Researcher: The target is the flagellar biosynthesis protein FlgN from Fodinibius: MESKKAFTEFGKIIDRLGRLSDDLIEVIDKQIEAVVSSSGEDIEQYVEEYTHLRGVFKEQEHKFIDHLQTMLNNAGISSVEIRLESLKKAYPEKVNTISDWQAKLESQMETLKARHQKLNNLLEFAVEKNMQLMYSIYSLHNKKNTRYSAGGSKEEISSGIALNKEA

The starting design is a 76-residue minibinder: MSPKSLQDAVDKGSSISMEEVKEKFELLGELMEELGIDPEEFVEIAEEALEDGEITPQEELKVVAKIYRLIKKASR

A model of the two together, with the target as the first chain:
């Protein structure tokens, strides 16, 4: 049956999106470790990996959209929004399957958002800590080397950085 | 669930506080100028990260990576 084959293929597309989401989460975990290790080189590597996987995810998402659109068109529902909820109306005998797909995608989206939030919290801390470290290292450098003497605002900026350190 | 929601989770993740991050990036640029560090490459990365009025975790990672490279260079 054409509808049965379409649903089997759509399920494979959703499974691939799930695996790609897991891969993206794993890369975020590597990014978190790289931030903790203070390794700019590792961060750059894992940002590049994330960018690559995002591109692969986008390609698979296009397949998801195209396949969903085709299934809705074949069911005579071409004028509605392209989403899984619309597919439930077209194929009431498949509501459980479609609902399982919705729950899986929503769970994966929430997991990915939560992992990004963990990374965001870490990055906020990392920026603050490294501002303090940069000030300490380069302030000693400036005392030995008077190359950067042009700014009349040295003291104000230094005070601002010292205040941020105590946050 | 819309396809845009999936892509937003992948591209943007959770929103972060734009005002606080923007202020910290601006202070870093000013600190680099005051300390005699050429801020050009850092400012370019930071400005790209803030271009949309919203910063993503992947954009902030690029900024942090640059900070780490500068610190490592100074620490030798």
């Amino acid at each position: 049956m054409e509808s049965k084959k379409a649903f089997t293929e759509f399920g494979k597309i959703i499974d691939r999106l799930g695996r790609l989401s897991d891969d993206l989460i794993e890369v975020i975990d590597k990014q978190i470790e790289a931030v903790v290790s203070s390794s700019g080189e590792d961060i750059e590597q894992y940002v590049e990996e994330y960018t690559h996987l995002r591109g692969v995810f986008k390609e698979q998402e296009h397949k998801f959209i195209d396949h969903l659109q085709t299934m809705l068109n074949n069911a005579g529902i071409s004028s509605v929004e392209i989403r899984l909820e619309s597919l439930k109306k077209a194929y009431p005998e498949k509501v459980n399957t479609i609902s399982d797909w919705q729950a899986k995608l929503e769970s994966q989206m929430e997991t990915l958002k939560a992992r990004h939030q963990k990374l965001n919290n870490l990055l906020e801390f990392a920026v603050e800590k490294n501002m303090q470290l940069m000030y300490s290292i380069y302030s000693l450098h400036n005392k030995k080397n008077t190359r950067y003497s042009a700014g009349g605002s040295k003291e104000e900026i230094s005070s601002g950085i010292a205040l941020n350190k105590e946050a | 669930m819309s396809p845009k929601s999936l892509q937003d989770a992948v591209d943007k993740g959770s929103s972060i506080s734009m005002e606080e991050v923007k202020e910290k990036f601006e202070l870093l640029g000013e600190l680099m100028e005051e300390l005699g560090i050429d801020p050009e490459e850092f400012v370019e990365i930071a400005e790209e990260a803030l271009e949309d009025g919203e910063i993503t975790p992947q954009e902030e990672l690029k900024v942090v990576a640059k900070i780490y490279r500068l610190i490592k260079k100074a620490s030798r």

Where does it sit?

Modeller: On a largely helical surface. Binder helix 1 lies near target Arg54 and Phe57, helix 2 along target Met131, Met134 and Tyr138, and helix 4 against target Ile43, Val47 and Leu123. All structures and binding outcomes here are computed, with no experiment behind them.

Researcher: Take these changes to the binder: Leu6 to Met, Asp11 to Glu and Tyr68 to Phe.

Modeller: Predicted affinity rises, and this becomes the working design. Met6 keeps target Phe64 and adds Phe57, Glu61 and Met109, perhaps through its longer reach. Glu11 trades a salt bridge with target Arg54 for packing. Phe68 gives up a hydrogen bond to the backbone of target Val35 but keeps the ring's other contacts. No single change can take the credit.

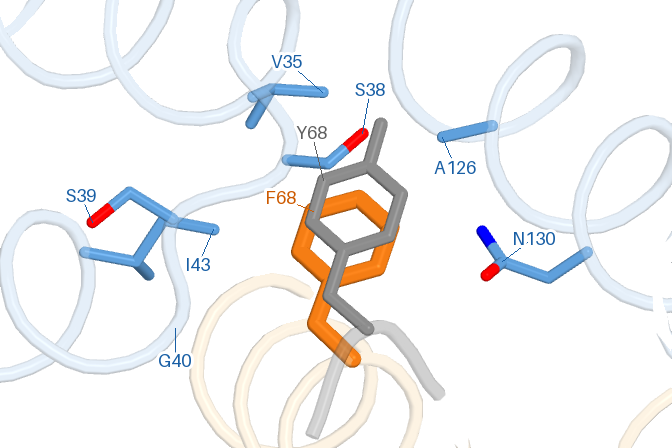
Tyr68 to Phe near target Val35, Ile43 and Asn130, with the old side chain gray, the new one orange and target residues blue. The close-ups each come from a single predicted structure, whose polar contacts are dashed; the text follows the consensus of the predictions, so the two can differ.

Researcher: What about Gln7 to Lys, Leu31 to Glu, Val64 to Met and Ala65 to Glu?

Modeller: The variant scores far below the working design, with no reliable pose. Leu31 lay against target Met134 and Tyr135, Val64 against Leu123, and Ala65 against Gly40 and Ile43. Charges probably suit those nonpolar contacts poorly.

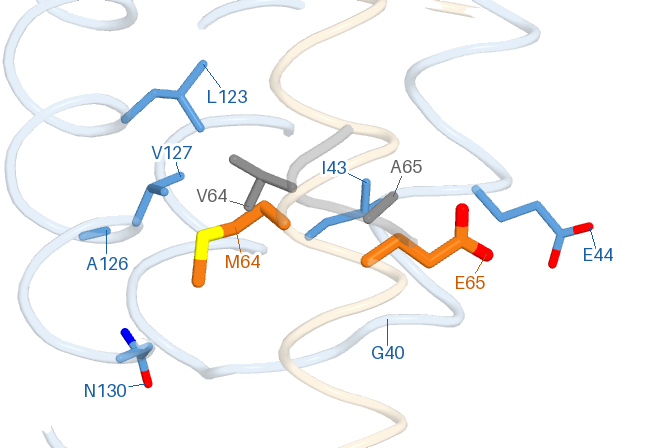
Val64 to Met and Ala65 to Glu near target Gly40, Ile43 and Leu123.

Researcher: And Val10 to Leu, Leu31 to Arg, Leu61 to Arg and Lys62 to Leu?

Modeller: Predicted affinity falls sharply, and the binder cannot be placed with confidence. Leu61 sat among target Ile43, Val47, Leu119 and Leu123, where burying arginine would likely be costly. Arg31 also brings charge to a nonpolar patch.

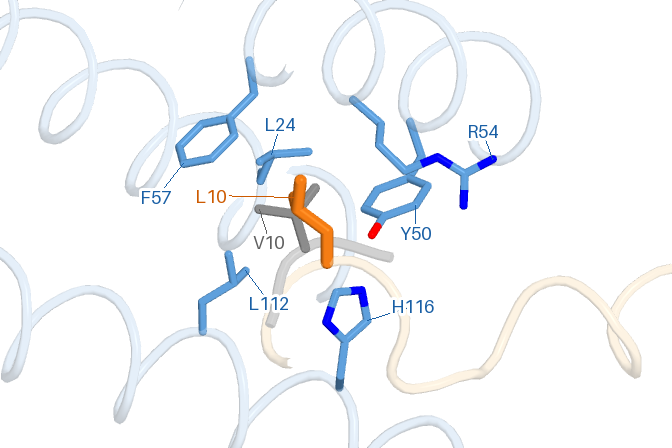
Val10 to Leu near target Leu24, Phe57 and Leu112.

Researcher: How do Glu11 to Leu, Leu27 to Met and Leu31 to Lys fare?

Modeller: This is expected to be a weaker binder. Leu11 still touches target Arg54, but Met27 loses Met131, and Lys31 leaves Met134 and Tyr135 for Met131. Each variant with a charge at binder position 31 has lost ground, suggesting a hydrophobic preference, though other changes always came along.

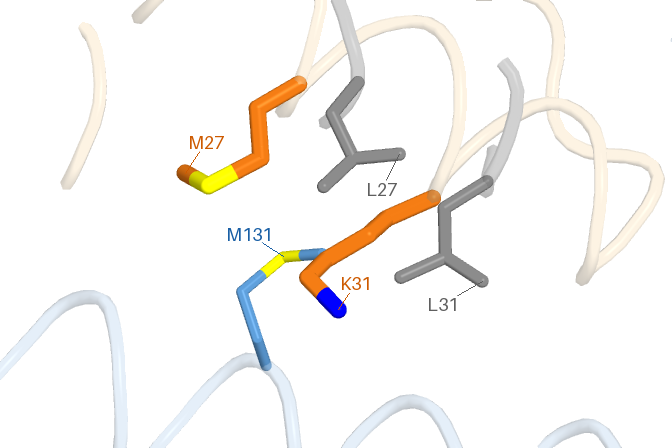
Leu31 to Lys and Leu27 to Met beside target Met131, with the old binder overlaid on the new pose.

Researcher: In helix 4, Glu60 to Ser, Val64 to Phe and Phe68 to Tyr?

Modeller: The combination is computed to be highly unfavorable. Ser60 only grazes target Leu123, which Glu60 rested on. Phe64 spreads from target Leu123 to Ala126 and Val127, while Tyr68 regains its hydrogen bond but loses packing on Val35 and Gly40. The larger ring at 64 may crowd the helix.

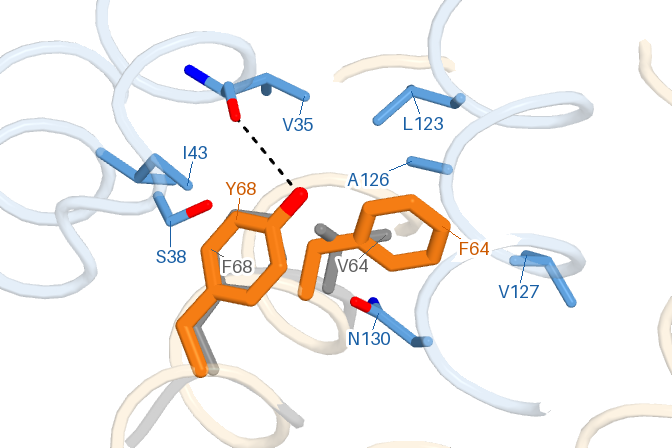
Phe68 to Tyr and Val64 to Phe near target Val35, Leu123 and Val127.

Researcher: Ala9 to Ser, Glu60 to Gln and Leu61 to Phe?

Modeller: Predicted affinity decreases steeply, leaving no dependable pose. Ala9 lay against target Met109 and Lys113. Phe61 stays hydrophobic, so if it is responsible, the pocket around target Leu119 probably selects for shape too.

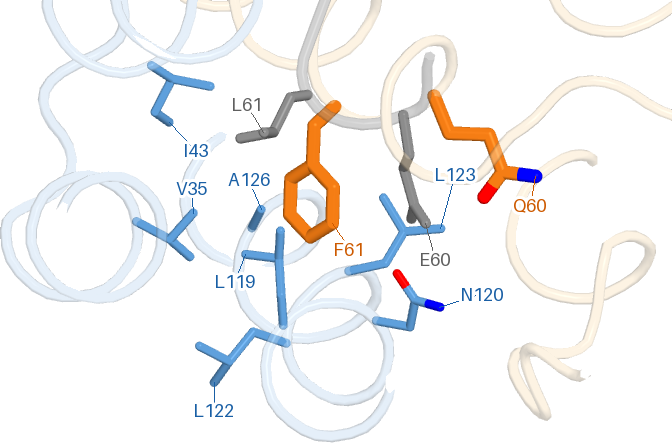
Leu61 to Phe and Glu60 to Gln near target Ile43, Leu119 and Leu123.

Researcher: What does Glu34 to Phe do alone?

Modeller: It scores far below the working design. The ring packs against target Tyr138, which the glutamate only brushed. Elsewhere, binder Lys24 loses target Val127, and binder Pro57 loses target Asn120. These small shifts hardly explain so large a drop.

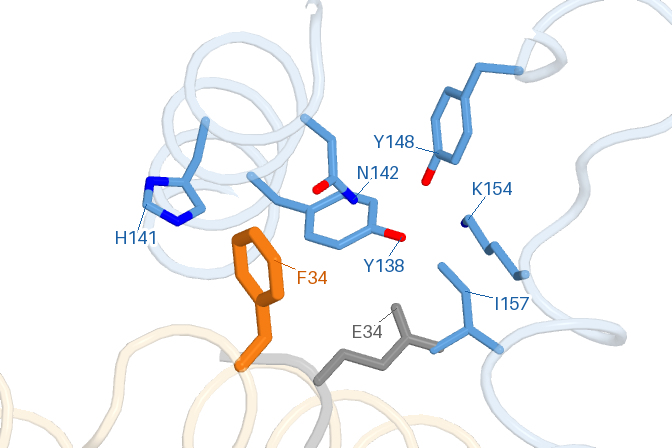
Glu34 to Phe near target Tyr138 and Ile157.

Researcher: Consider Gln7 to Leu, Val10 to Asp, Leu35 to Ile and Phe68 to Val.

Modeller: Predicted affinity falls, and the pose shifts. Leu7 gains packing on target Arg54, Phe57 and Lys58. Asp10 forms a salt bridge with target Arg54 but abandons Leu24, Phe57 and Leu112. Ile35 loses target Met134, and Val68 retains only Ser38. The lost hydrophobic packing plausibly outweighs the gains.

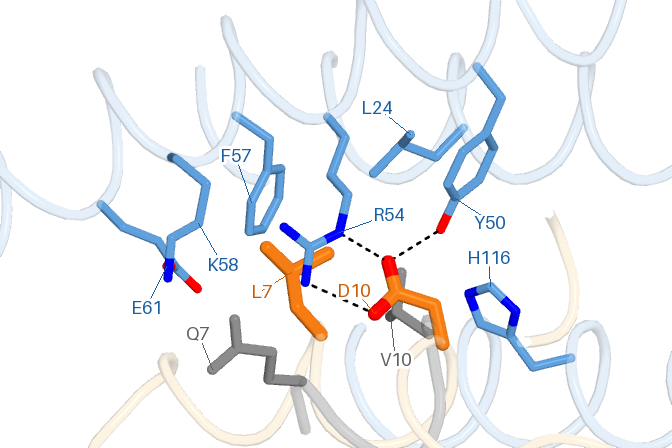
Val10 to Asp and Gln7 to Leu near target Arg54 and Phe57, with the old binder overlaid on the new pose.

Researcher: And Glu30 to Arg?

Modeller: Predicted affinity is about the same, so Glu30 stays. Neither side chain holds a lasting contact with the target, which probably explains why reversing the charge matters little.

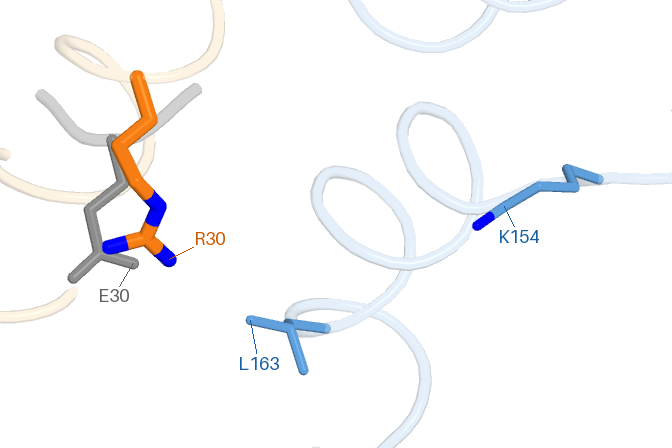
Glu30 to Arg with target Lys154 and Leu163.

Researcher: Pro3 to Ala, Glu11 to Asp and Glu34 to Ala?

Modeller: A much weaker binder is expected. Yet Ala3 keeps target Ile65, Asp11 restores the salt bridge to Arg54, and Ala34 touches Tyr138. The contacts do not account for the result.

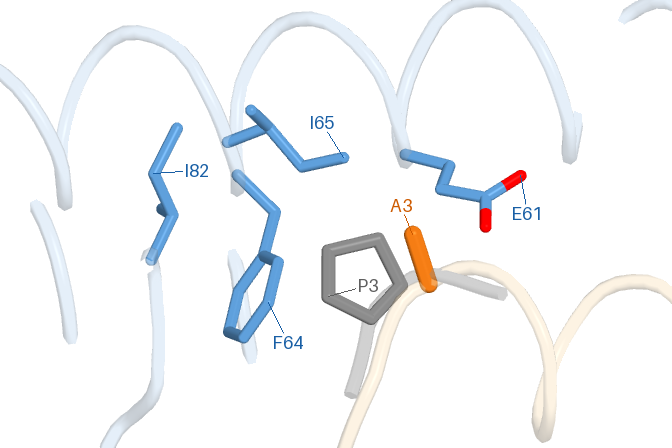
Pro3 to Ala near target Phe64 and Ile65.

Researcher: What about Glu34 to Leu?

Modeller: Predicted affinity increases, and the working design takes this change. Where the glutamate skimmed target Tyr138, leucine packs against target Ile161. Since phenylalanine did badly here, hydrophobicity alone seems insufficient; leucine's size and shape may fit better.

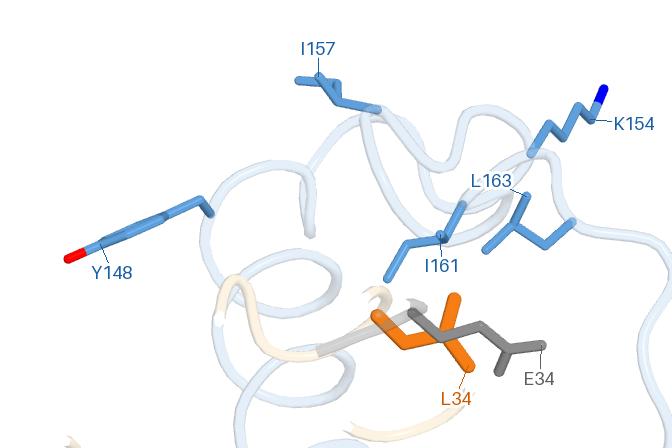
Glu34 to Leu near target Ile157 and Ile161.

Researcher: Lys4 to Met, Met32 to Leu and Leu35 to Ile?

Modeller: The set is computed to be unfavorable. Position 4 stays off the target, Leu32 keeps target Met134, and Ile35 keeps Met134, Ile137 and Tyr138. The losses appear elsewhere, as binder Met1, Met6 and Ala9 release target Leu105, Phe64 and Met109 respectively. Why is unclear.

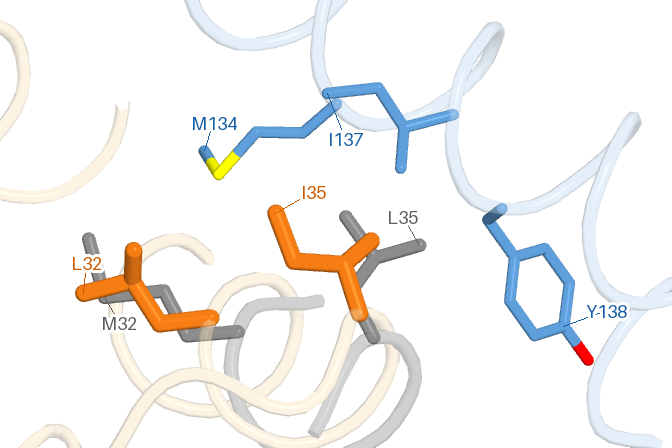
Leu35 to Ile and Met32 to Leu beside target Met134, Ile137 and Tyr138.

Researcher: Glu33 to Ser, Leu35 to Ile and Ile71 to Leu?

Modeller: This scores above the working design and replaces it. Position 33 has no steady partner either way, and Ile35 preserves leucine's contacts. Leu71 keeps target Met134 and adds Asn130, a possible source of the gain. Ile35 also appeared in weaker variants, so it may simply be tolerated.

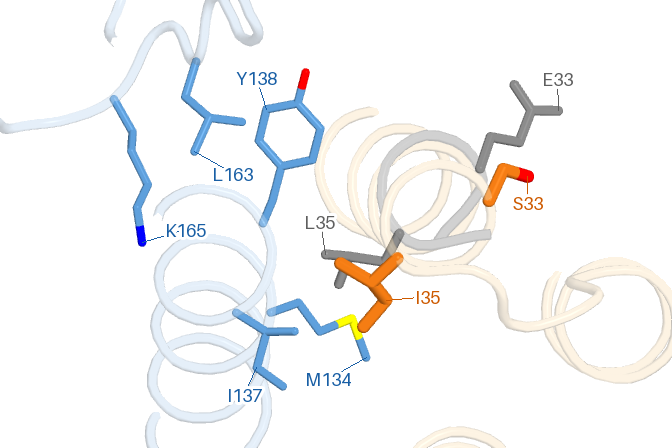
Leu35 to Ile and Glu33 to Ser with target Met134, Ile137 and Tyr138.

Researcher: Then Met1 to Lys, Leu28 to Glu and Ile67 to Asp?

Modeller: Predicted affinity decreases greatly, and no convincing pose emerges. Met1 touched target Leu105 and Met109, Leu28 covered Met131 and Met134, and Ile67 met Asn130. Each change puts a charge in place of nonpolar packing, a likely cause.

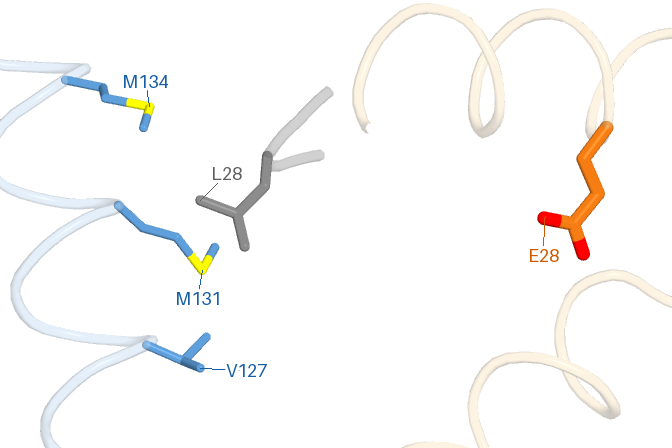
Leu28 to Glu near target Met131 and Met134, with the variant overlaid on the earlier pose.

Researcher: Lys24 to Leu by itself?

Modeller: That is computed to be strongly unfavorable. Leucine keeps target Met131 and adds Val127, but the salt bridge to target Glu128 disappears. Binder Leu31 and Met32 also lose contacts with the target's methionines. The charge pair may help position helix 2.

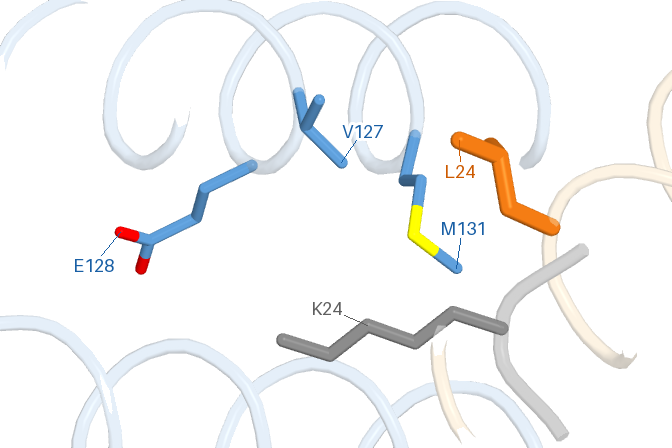
Lys24 to Leu beside target Val127, Glu128 and Met131.

Researcher: Pro57 to Val, Gln58 to Phe, Val64 to Ser and Arg69 to Lys?

Modeller: The variant is expected to be a far weaker binder, and its placement is uncertain. Pro57 rested on target His116 and Val64 on Leu123, while Gln58 hydrogen-bonded to Gln31 and Arg69 paired with Glu44. Phenylalanine cannot make that hydrogen bond, and serine offers little packing, so either could contribute.

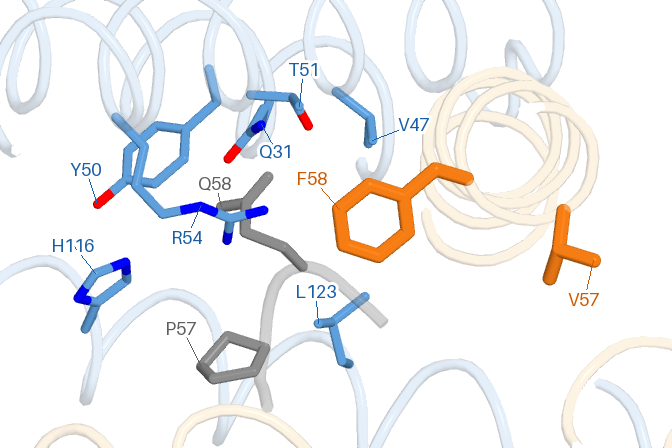
Gln58 to Phe and Pro57 to Val near target Gln31, Tyr50 and His116, with the variant overlaid on the earlier pose.

Researcher: Ile35 to Tyr, Gln58 to Glu, Leu61 to Ile and Phe68 to Tyr?

Modeller: Predicted affinity falls a long way, without a trustworthy pose. Tyr35 adds bulk by target Ile137, Glu58 puts a charge by target Gln31, and Ile61 moves the branch point within its pocket. Tyr68 was present in the starting design, so it is unlikely to abolish the pose alone.

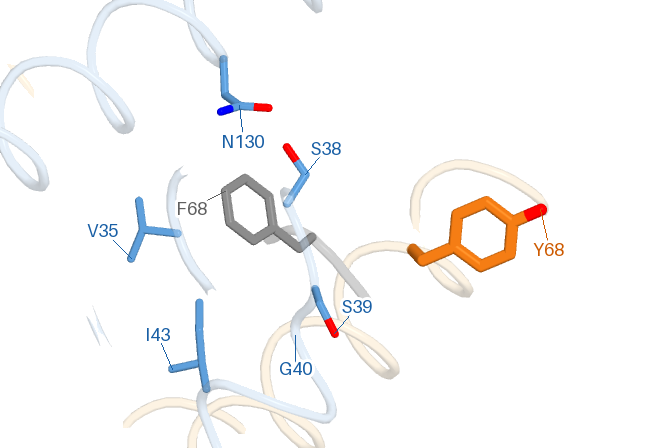
Phe68 to Tyr near target Val35, Ser38 and Ile43, with the variant overlaid on the earlier pose.

Researcher: Gln7 to Val, Ser14 to Ala, Met18 to Ala and Ile67 to Leu?

Modeller: Predicted affinity rises, and these changes join the working design. Val7 swaps glutamine's hydrogen bond to target Glu61 for a backbone one and packs on Arg54, Phe57 and Lys58. Ala14 gains target His116 and a backbone hydrogen bond to Asn120. Position 18 stays off the target, and Leu67 keeps Asn130. Binder Asp8 also gains a salt bridge to target Arg54. Helix 1 may be better seated, though no change is isolated.

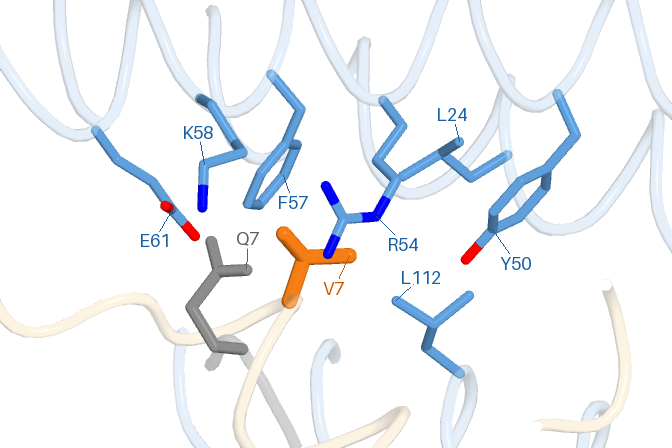
Gln7 to Val near target Arg54, Phe57, Lys58 and Glu61.

Researcher: Which design is best overall?

Modeller: That one, which is expected to be a much stronger binder than the start and has a confidently predicted interface: MSPKSMVDAVEKGASISAEEVKEKFELLGELMSLIGIDPEEFVEIAEEALEDGEITPQEELKVVAKLFRLLKKASR

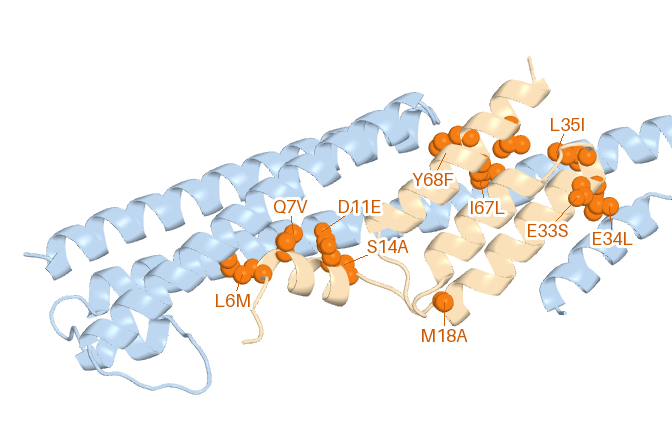
The final complex, with the target pale blue, the binder pale orange and side chains differing from the start as orange spheres.

Researcher: So what does this target want?

Modeller: The predictions favor hydrophobic side chains fitted to each patch. In binder helix 4, that means Leu61 among target Ile43, Val47 and Leu119, compact Val64 and Ala65, and Phe68 by target Val35. Binder Leu28, Leu31, Ile35 and Leu71 cover the patch around target Met134, with Leu34 now resting on Tyr138. In helix 1, Met6, Val7 and Val10 meet target Phe57, Met109 and Leu112.

They also favor keeping polar partners: binder Lys24 with target Glu128, binder Gln58 with target Gln31, binder Arg69 with target Glu44, and binder Asp8 and Glu11 with target Arg54. They disfavor losing the lysine at binder position 24 or placing phenylalanine at 34. Less certainly, since those changes came in groups, they argue against charges at 10, 28, 31, 61, 65 and 67, and rings at 35, 58, 61 and 64.